# Nanobody replacements against nitrogenase molybdenum-iron protein subunit beta

The target is nitrogenase molybdenum-iron protein subunit beta from Lacrimispora, possibly a single domain of it: MKNQKRKRVGARRKKEYSRREGLHRLLDLVLDINGINRRDHEITGNLPTAFFDFSGHTAAAHMRVYTSGWGSGQDHEWCCDVWEDGDINEAIKQLEKLKFDLRSGANEPT

The starting nanobody, numbered sequentially along its chain, is: QVQLVESGGGLVQAEGSLRLSCLVSGDTISYYEMGWYRQAPGKQREFVARISNYGRTEYADSVRGRFTISKDNSKKTLYLQMGSLQPEDTAVYYCRLSRIPSYWGQGTQVTVSS

Folding the sequences together gives this model.
């Protein structure tokens, strides 16, 4: 006798996180995108670079992503002030899409 | 699909004013940074102004004090109020919705005559 949740049919459901889980997931995604080694133009070139900055004062995060590599004069592709759970969920969605696109090679806009 | 449509460009004399609008369809704008960029002939597209998802603004040094960016999340519209226009402000102005990847409008021409 086994309780099984109904499979979702038709519509894709958004995954939601508690705030702590969400912040951990955001940092995990940043590490997945960057790796843990220093960005170096000769080694990493134009590989995407993500920044995660958490303020202990406000308990808010600030995120920036450079999809064509970080460098002087480069502009970020996306940034977000992360204050509320909606911001966290949206930021996770953006970073998960980037990570998926990088693995599939379908990263460039037309 | 998400589309951005700029309007409000045109020909204006030096020291004049213009207000650009960018209407976004196909998504909300409340979670995202938006910005204005411009490209003069033969130059690379350059940053003009941006506004964060919570209203914090940033301006290029060349336009600070003369231009004001704002957005209205309920109307899905980004604005750029341009004052004290000079011939060097002549360019095609593009609206940007910052996502991965970002969405760009097709641009609106601003021409400032002396």
């Amino acid at each position: 006798m086994k309780n099984q949740k109904r499979k979702r049919v038709g519509a894709r459901r958004k995954k939601e996180y508690s705030r702590r889980e969400g912040l951990h997931r955001l940092l995990d995604l940043v590490l997945d995108i960057n790796g843990i080694n220093r960005r170096d133009h000769e080694i990493t070139g134009n590989l995407p670079t993500a920044f995660f900055d958490f303020s202990g004062h406000t308990a808010a995060a600030h995120m920036r992503v450079y999809t064509s590599g970080w460098g002087s004069g480069q502009d970020h592709e996306w940034c977000c002030d992360v204050w509320e759970d909606g911001d966290i969920n949206e930021a996770i969605k953006q970073l998960e899409k980037l990570k998926f696109d990088l693995r599939s090679g379908a990263n460039e806009p037309t | 699909q998400v589309q951005l449509v700029e309007s409000g460009g045109g020909l204006v004399q030096a020291e004049g004013s213009l207000r650009l609008s960018c209407l976004v369809s196909g998504d909300t704008i409340s979670y995202y940074e938006m910005g204005w960029y411009r490209q003069a002939p033969g130059k690379q597209r350059e940053f003009v102004a941006r506004i964060s998802n919570y209203g914090r603004t940033e301006y290029a040094d060349s336009v600070r004090g003369r231009f004001t960016i704002s957005k209205d999340n309920s109307k899905k519209t980004l604005y750029l109020q341009m004052g004290s226009l000079q011939p060097e402000d002549t360019a095609v102005y593009y609206c940007r919705l910052s996502r991965i990847p970002s969405y760009w409008g097709q641009g609106t021409q601003v021409t400032v005559s002396s």

Every structure and outcome here is a computational prediction, and none has been tested in the lab.

Round 1. Problem: What does R56S+R99L, in the binder's CDR2 and CDR3 loops, do to the starting design? Solution: It ranks far lower, so the start remains the incumbent, the best design so far. Binder R56 forms a salt bridge with target D81, which serine cannot reproduce. Leucine at 99 removes a positive charge near target K93, but any relief is evidently not enough. The variant has no reliable binding pose, so explanations can only be inferred from the incumbent's contacts.

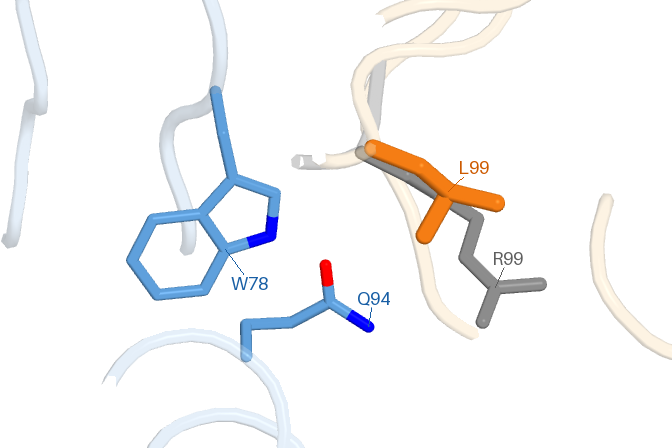
R99L is overlaid on the earlier pose near target W78 and Q94, with the old side chain gray, the new one orange and target residues blue. Only one of the repeated predictions is pictured each time, with dashes for its possible hydrogen bonds; the text counts only contacts that most of the models share.

Round 2. Problem: How does Y54K+R96E+P101V fare? Solution: It is predicted to destabilize the complex severely and is dropped, with no clear docking position. Binder R96, in CDR3, forms salt bridges with target D75 and E77, so glutamate plausibly turns attraction into repulsion. The binder also gives up the Y54 ring against target D81, W83 and D87, and P101 against target P109.

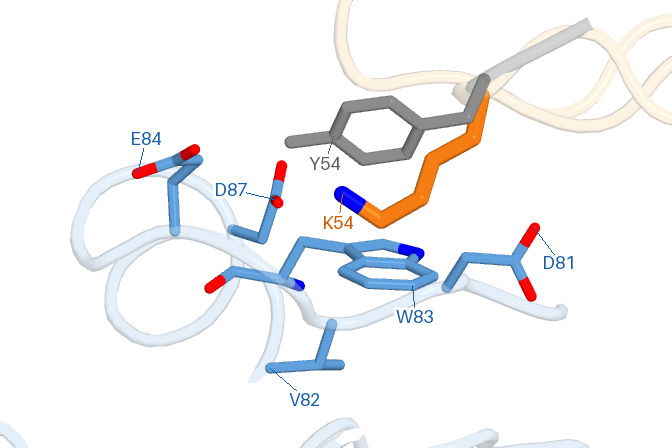
Y54K is overlaid on the earlier pose beside target D81, W83, E84 and D87.

Round 3. Problem: What follows from Y32N+Y54W+R99K, one replacement in each CDR? Solution: The design ranks higher and becomes the incumbent. Binder N32 keeps the hydrogen bond to target E90 without tyrosine's packing. The larger W54 ring retains the contacts with target D81, W83 and D87 and reaches E84 too. Binder K99, though still near target K93, gains a salt bridge to E90 and rests against Q94. Elsewhere, new hydrogen bonds join binder N53 to target D87 and binder S98 to the target's E77 backbone. The gain cannot be assigned to any single replacement.

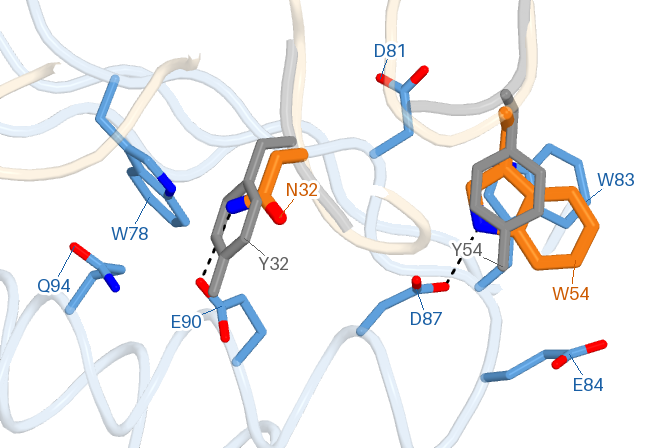
Y54W and Y32N are shown with target D81, W83, E84, D87 and E90.

Round 4. Problem: How does Y31V+W54N compare with the incumbent? Solution: It is predicted to bind worse and is set aside. In CDR1, binder V31 still touches target G86 and E90 but loses D87. Binder N54 hydrogen-bonds to target D81 and lies against it, yet gives up W83, E84 and D87. The smaller side chains probably cover too little of this surface.

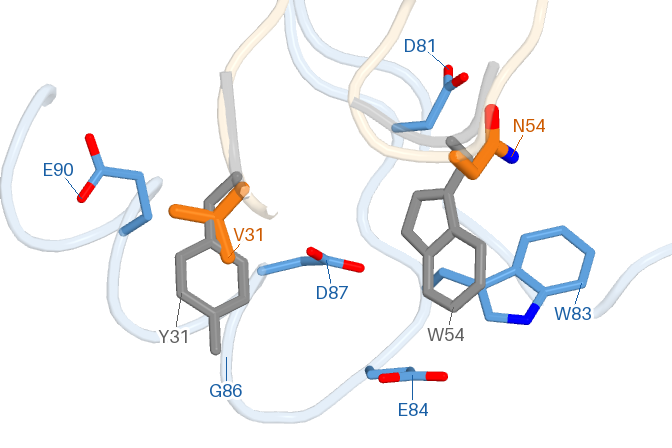
Y31V and W54N appear with target D81, W83, E84, G86, D87 and E90.

Round 5. Problem: What happens with S98L+K99N in CDR3? Solution: The pair is computed to be highly unfavorable, and the incumbent stays. No dependable pose emerges. Neutral asparagine cannot keep binder K99's salt bridge to target E90, and leucine may crowd the spot where binder S98 hydrogen-bonds to the target's E77 backbone.

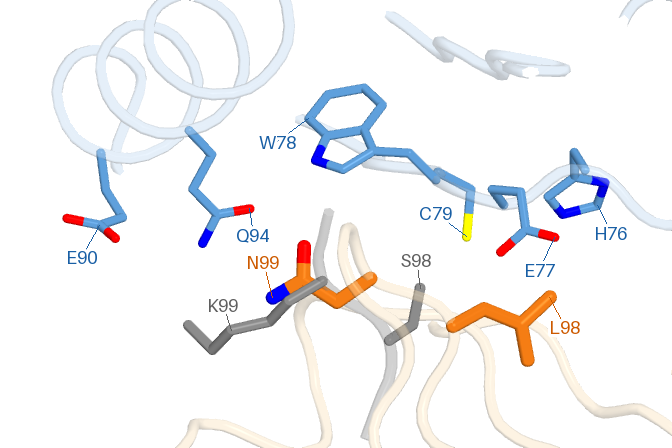
K99N and S98L are shown with target E77, W78, E90 and Q94.

Round 6. Problem: Where does Y31R+E33R+N53I, across CDR1 and CDR2, rank? Solution: Far lower, so it is discarded, and its placement is uncertain. Arginines might seem suited to an acidic target, but binder E33 already hydrogen-bonds to target H76 and sits against C79, while binder Y31 covers a patch of helix. Isoleucine also lacks the amide that binder N53 offers to target D87 and the D81 backbone.

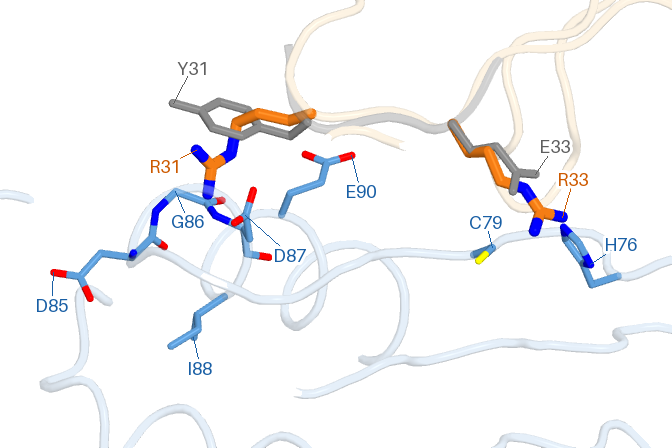
E33R and Y31R are superimposed on the earlier pose near target H76, C79, D87 and E90.

Round 7. Problem: What is the effect of Y31R+N32D+S52D? Solution: Predicted binding is much worse, leaving the incumbent in place. Binder N32 and S52 hydrogen-bond to target E90 and D81, respectively. Aspartates there would face like charges, a plausible cost on top of losing the Y31 ring, though the variant's pose is too uncertain to show it.

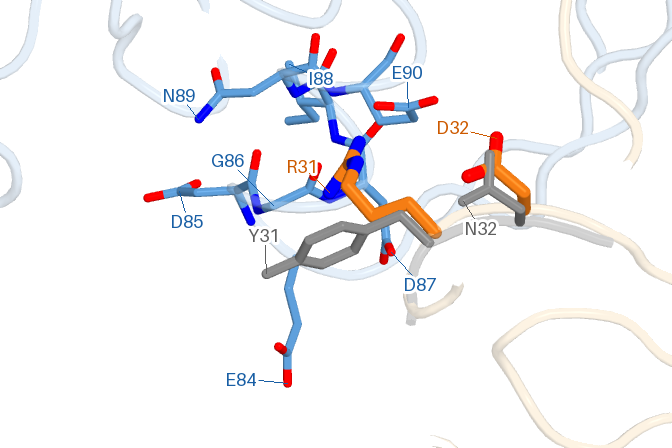
Y31R and N32D are placed on the earlier pose beside target G86, D87 and E90.

Round 8. Problem: How does CDR2 respond to R50K+S52T+N53Y? Solution: The variant ranks far lower and is not kept. It finds no convincing fit. Lysine preserves the charge of binder R50 but may miss its salt bridge to target D75. Threonine and tyrosine add bulk where binder S52 and N53 hydrogen-bond to target D81, possibly more than the space allows.

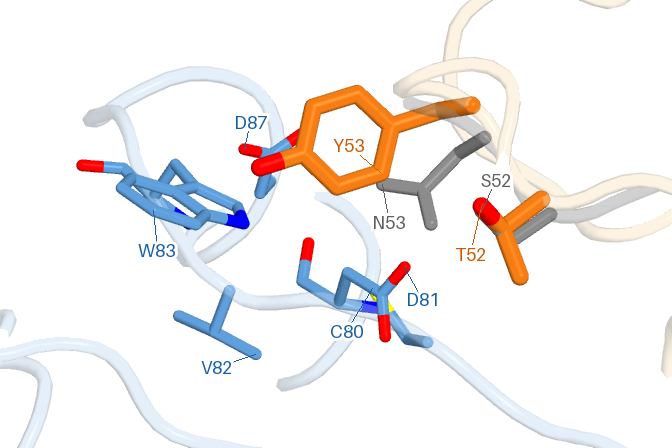
N53Y and S52T are overlaid on the earlier pose near target D81, W83 and D87.

Round 9. Problem: What does R56N+S98G do? Solution: It is predicted to destabilize the complex greatly, and the incumbent stands. Asparagine is shorter than binder R56 and has no charge to pair with target D81. Glycine may loosen CDR3 where binder S98 meets the target's E77 backbone. With the docking unresolved, either could be responsible.

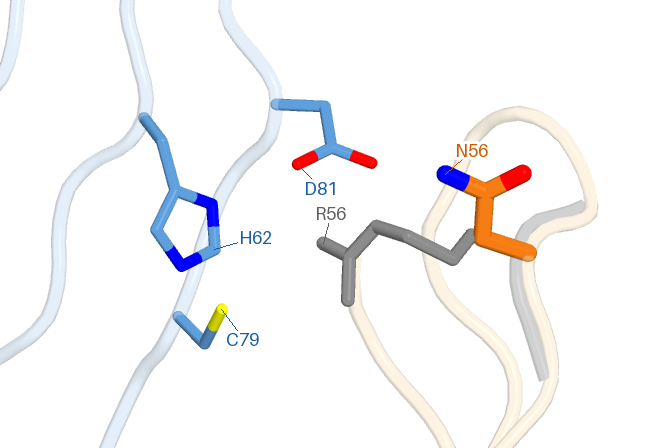
R56N is drawn on the earlier pose with target H62, C79 and D81.

Round 10. Problem: What comes of Y31R+R56E? Solution: This pair is computed to be very unfavorable and is dropped, without a trustworthy pose. Glutamate at binder position 56 would put a negative charge beside target D81, its former salt-bridge partner. Arginine at 31 does not compensate, which suggests that the location of a positive charge matters.

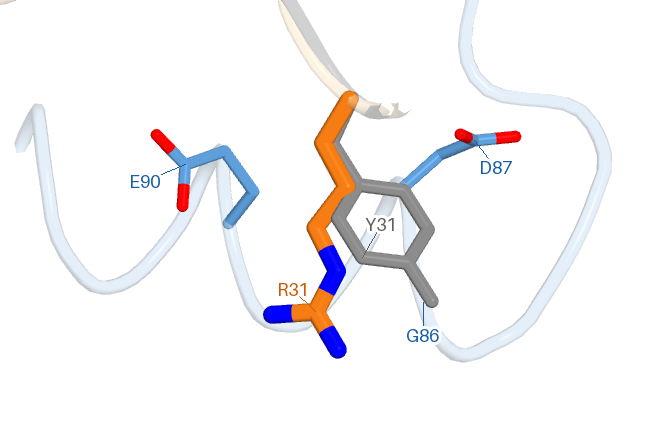
Y31R is set on the earlier pose beside target G86, D87 and E90.

Round 11. Problem: How does Y31F+N32D in CDR1 fare? Solution: It ranks far below the incumbent and is discarded. Both replacements roughly preserve shape, yet the binder can no longer be placed reliably. Repulsion between binder D32 and target E90 is a reasonable guess, although the missing tyrosine hydroxyl may also count.

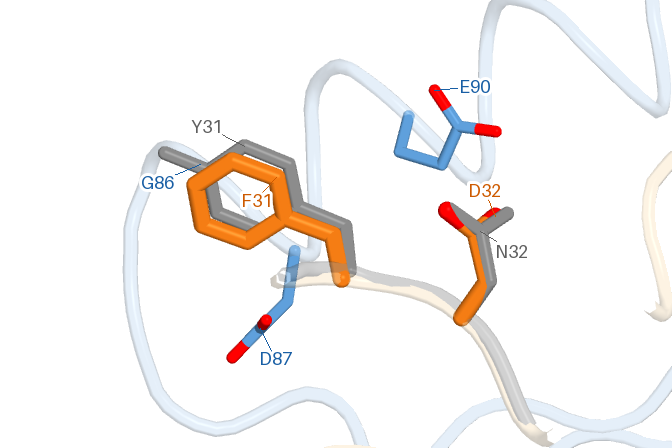
Y31F and N32D are overlaid on the earlier pose with target G86, D87 and E90.

Round 12. Problem: What happens when N53F+R96Y puts aromatic rings in CDR2 and CDR3? Solution: The design is predicted to bind far worse and is set aside, its orientation unclear. Phenylalanine cannot make the side-chain hydrogen bonds available to binder N53 near target D81 and D87. Tyrosine cannot replace binder R96's salt bridges to target D75 and E77.

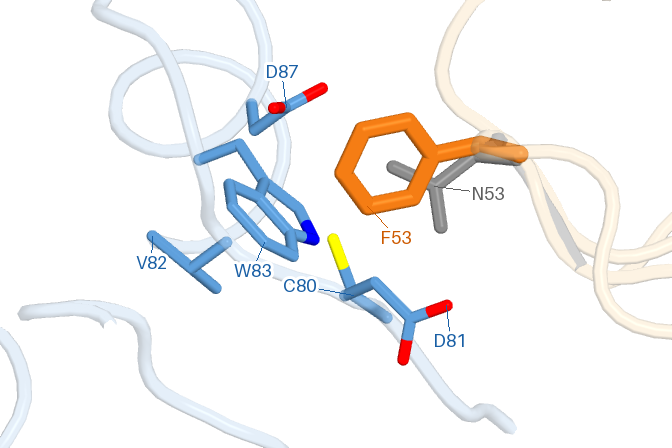
N53F is superimposed on the earlier pose near target D81, W83 and D87.

Round 13. Problem: Where does R56S+S98A land? Solution: Far lower in the ranking, so the incumbent carries on. No settled pose is found. Alanine removes the binder's hydroxyl near the target's E77 backbone, and serine forfeits the salt bridge to target D81. The repeated losses suggest that binder R56 matters, though it has not been replaced alone.

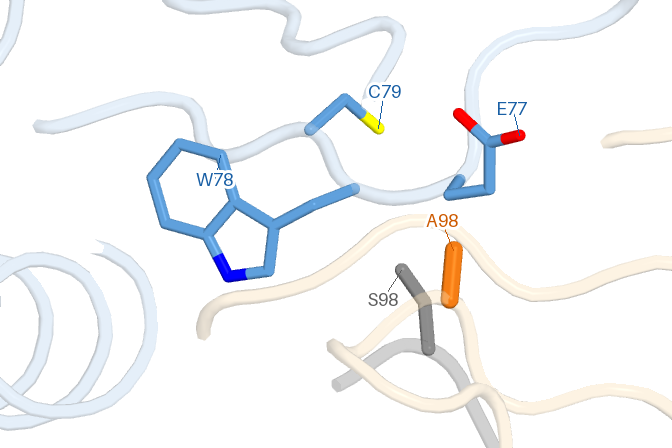
S98A is shown with target E77, W78 and C79.

Round 14. Problem: What is the result of E33P+R96K? Solution: It is computed to be strongly unfavorable and is not carried forward. The binding geometry is uncertain. Proline would remove binder E33's hydrogen bond to target H76 and may distort CDR1. Lysine stays positive but lacks the branched guanidinium group that probably lets binder R96 engage both acidic side chains and the target backbone at H76 and E77.

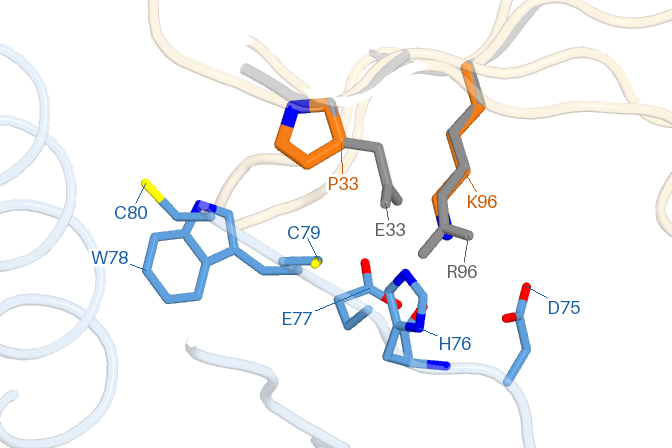
E33P and R96K are placed on the earlier pose with target D75, H76, E77 and C79.

Round 15. Problem: How does Y31F+R96Q compare? Solution: The prediction is much worse binding, and the incumbent remains. Glutamine can donate hydrogen bonds but lacks binder R96's charge for target D75 and E77. Phenylalanine could in principle pack like binder Y31, so the contacts offer no clear account of its role, and the variant yields no credible pose.

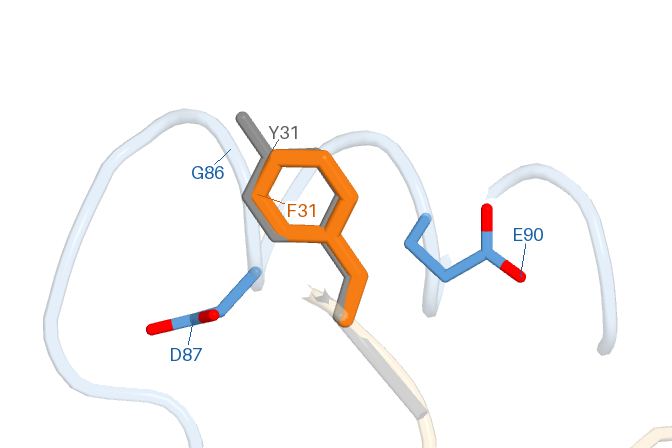
Y31F is drawn on the earlier pose beside target G86, D87 and E90.

Round 16. Problem: What does N32L+P101G+S102I bring? Solution: It is predicted to destabilize the complex sharply and is dropped, with its docking undetermined. Hydrocarbon side chains cannot reproduce the side-chain hydrogen bonds from binder N32 to target E90 or from binder S102 to target E77. Binder P101 only grazes target E77 and K97, but glycine could make CDR3 floppier.

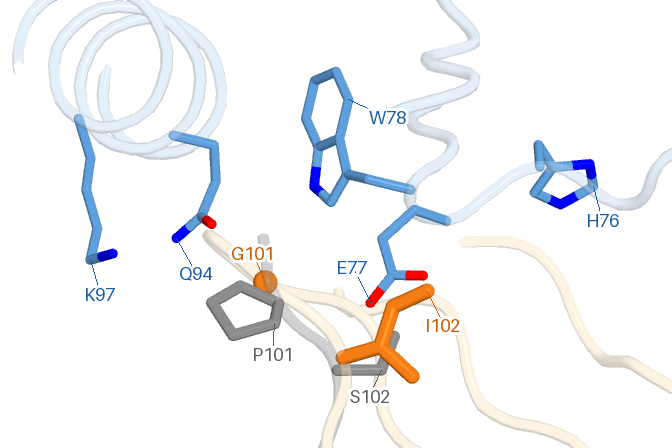
S102I and P101G are overlaid on the earlier pose near target E77, W78, Q94 and K97.

Round 17. Problem: How does S30R+I100L, in CDR1 and CDR3, fare? Solution: It is computed to be favorable and becomes the incumbent. Like isoleucine, binder L100 nestles against target V65, W78, Q94 and L98, and it adds contact with E77. Its backbone keeps the hydrogen bond to target Q94 but loses the one to K97. Leucine may fit this largely hydrophobic patch better. Binder position 30 makes no lasting target contact before or after, though arginine could contribute through longer-range attraction to the acidic surface.

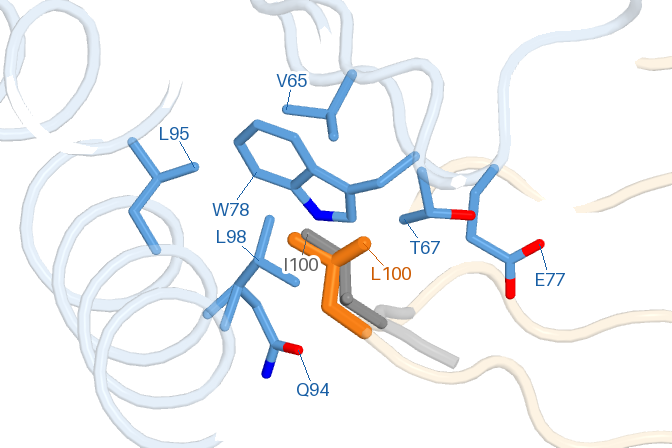
I100L is shown among target V65, E77, W78, Q94 and L98.

Round 18. Problem: What follows from R30G+Y31N+L100S? Solution: The variant ranks far lower, and the incumbent is retained. No well-defined pose appears. Serine is probably too small and polar to replace binder L100 against target V65, W78 and L98. The binder also loses the Y31 ring over target G86, D87 and E90, along with the charge at 30.

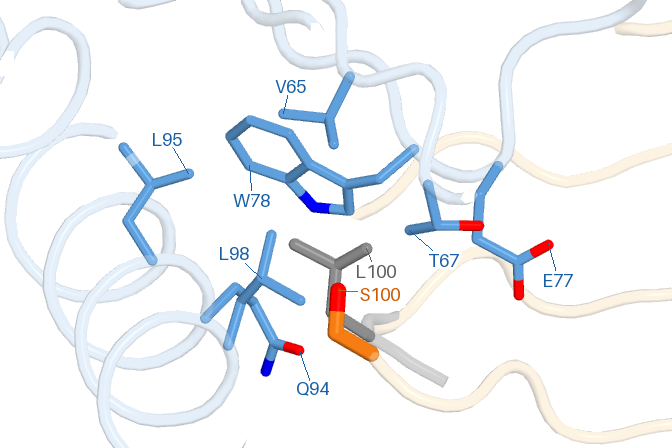
L100S is superimposed on the earlier pose among target V65, W78, Q94 and L98.

The best design overall comes from round 17 and carries S30R+Y32N+Y54W+R99K+I100L. It ranks far higher than the start, and its interface is predicted with moderate confidence.

Its sequence is: QVQLVESGGGLVQAEGSLRLSCLVSGDTIRYNEMGWYRQAPGKQREFVARISNWGRTEYADSVRGRFTISKDNSKKTLYLQMGSLQPEDTAVYYCRLSKLPSYWGQGTQVTVSS

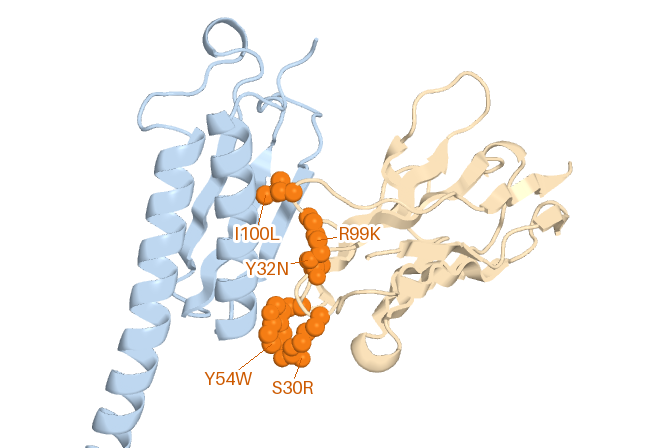
The final complex shows the target in pale blue and the binder in pale orange, with side chains that differ from the start as orange spheres.

What does this target want from a binder? The predictions favor well-placed positive charges against its acidic residues: binder R50 at target D75, R56 at target D81, R96 at target E77 and K99 at target E90. Around them, they favor compact, neutral hydrogen-bonding side chains: binder N32 for target E90, S52 and N53 for the target's D81 and D87 region, and S98 and S102 for target E77. Binder E33 and framework Y37 add hydrogen bonds to target H76 and D75, respectively.

For packing, the predictions favor broad aromatic rings at binder positions 31 and 54, with tyrosine on the target helix at G86, D87 and E90 and tryptophan across target D81, W83, E84 and D87. Binder position 100 suits an aliphatic side chain such as leucine, against target V65, W78 and L98.

They disfavor designs that replace binder R56 or R96, point acids at the target's acids, put bulky or greasy groups at the small polar positions, or shrink the main packing residues. Because every round combines replacements, these preferences for individual positions remain inferences.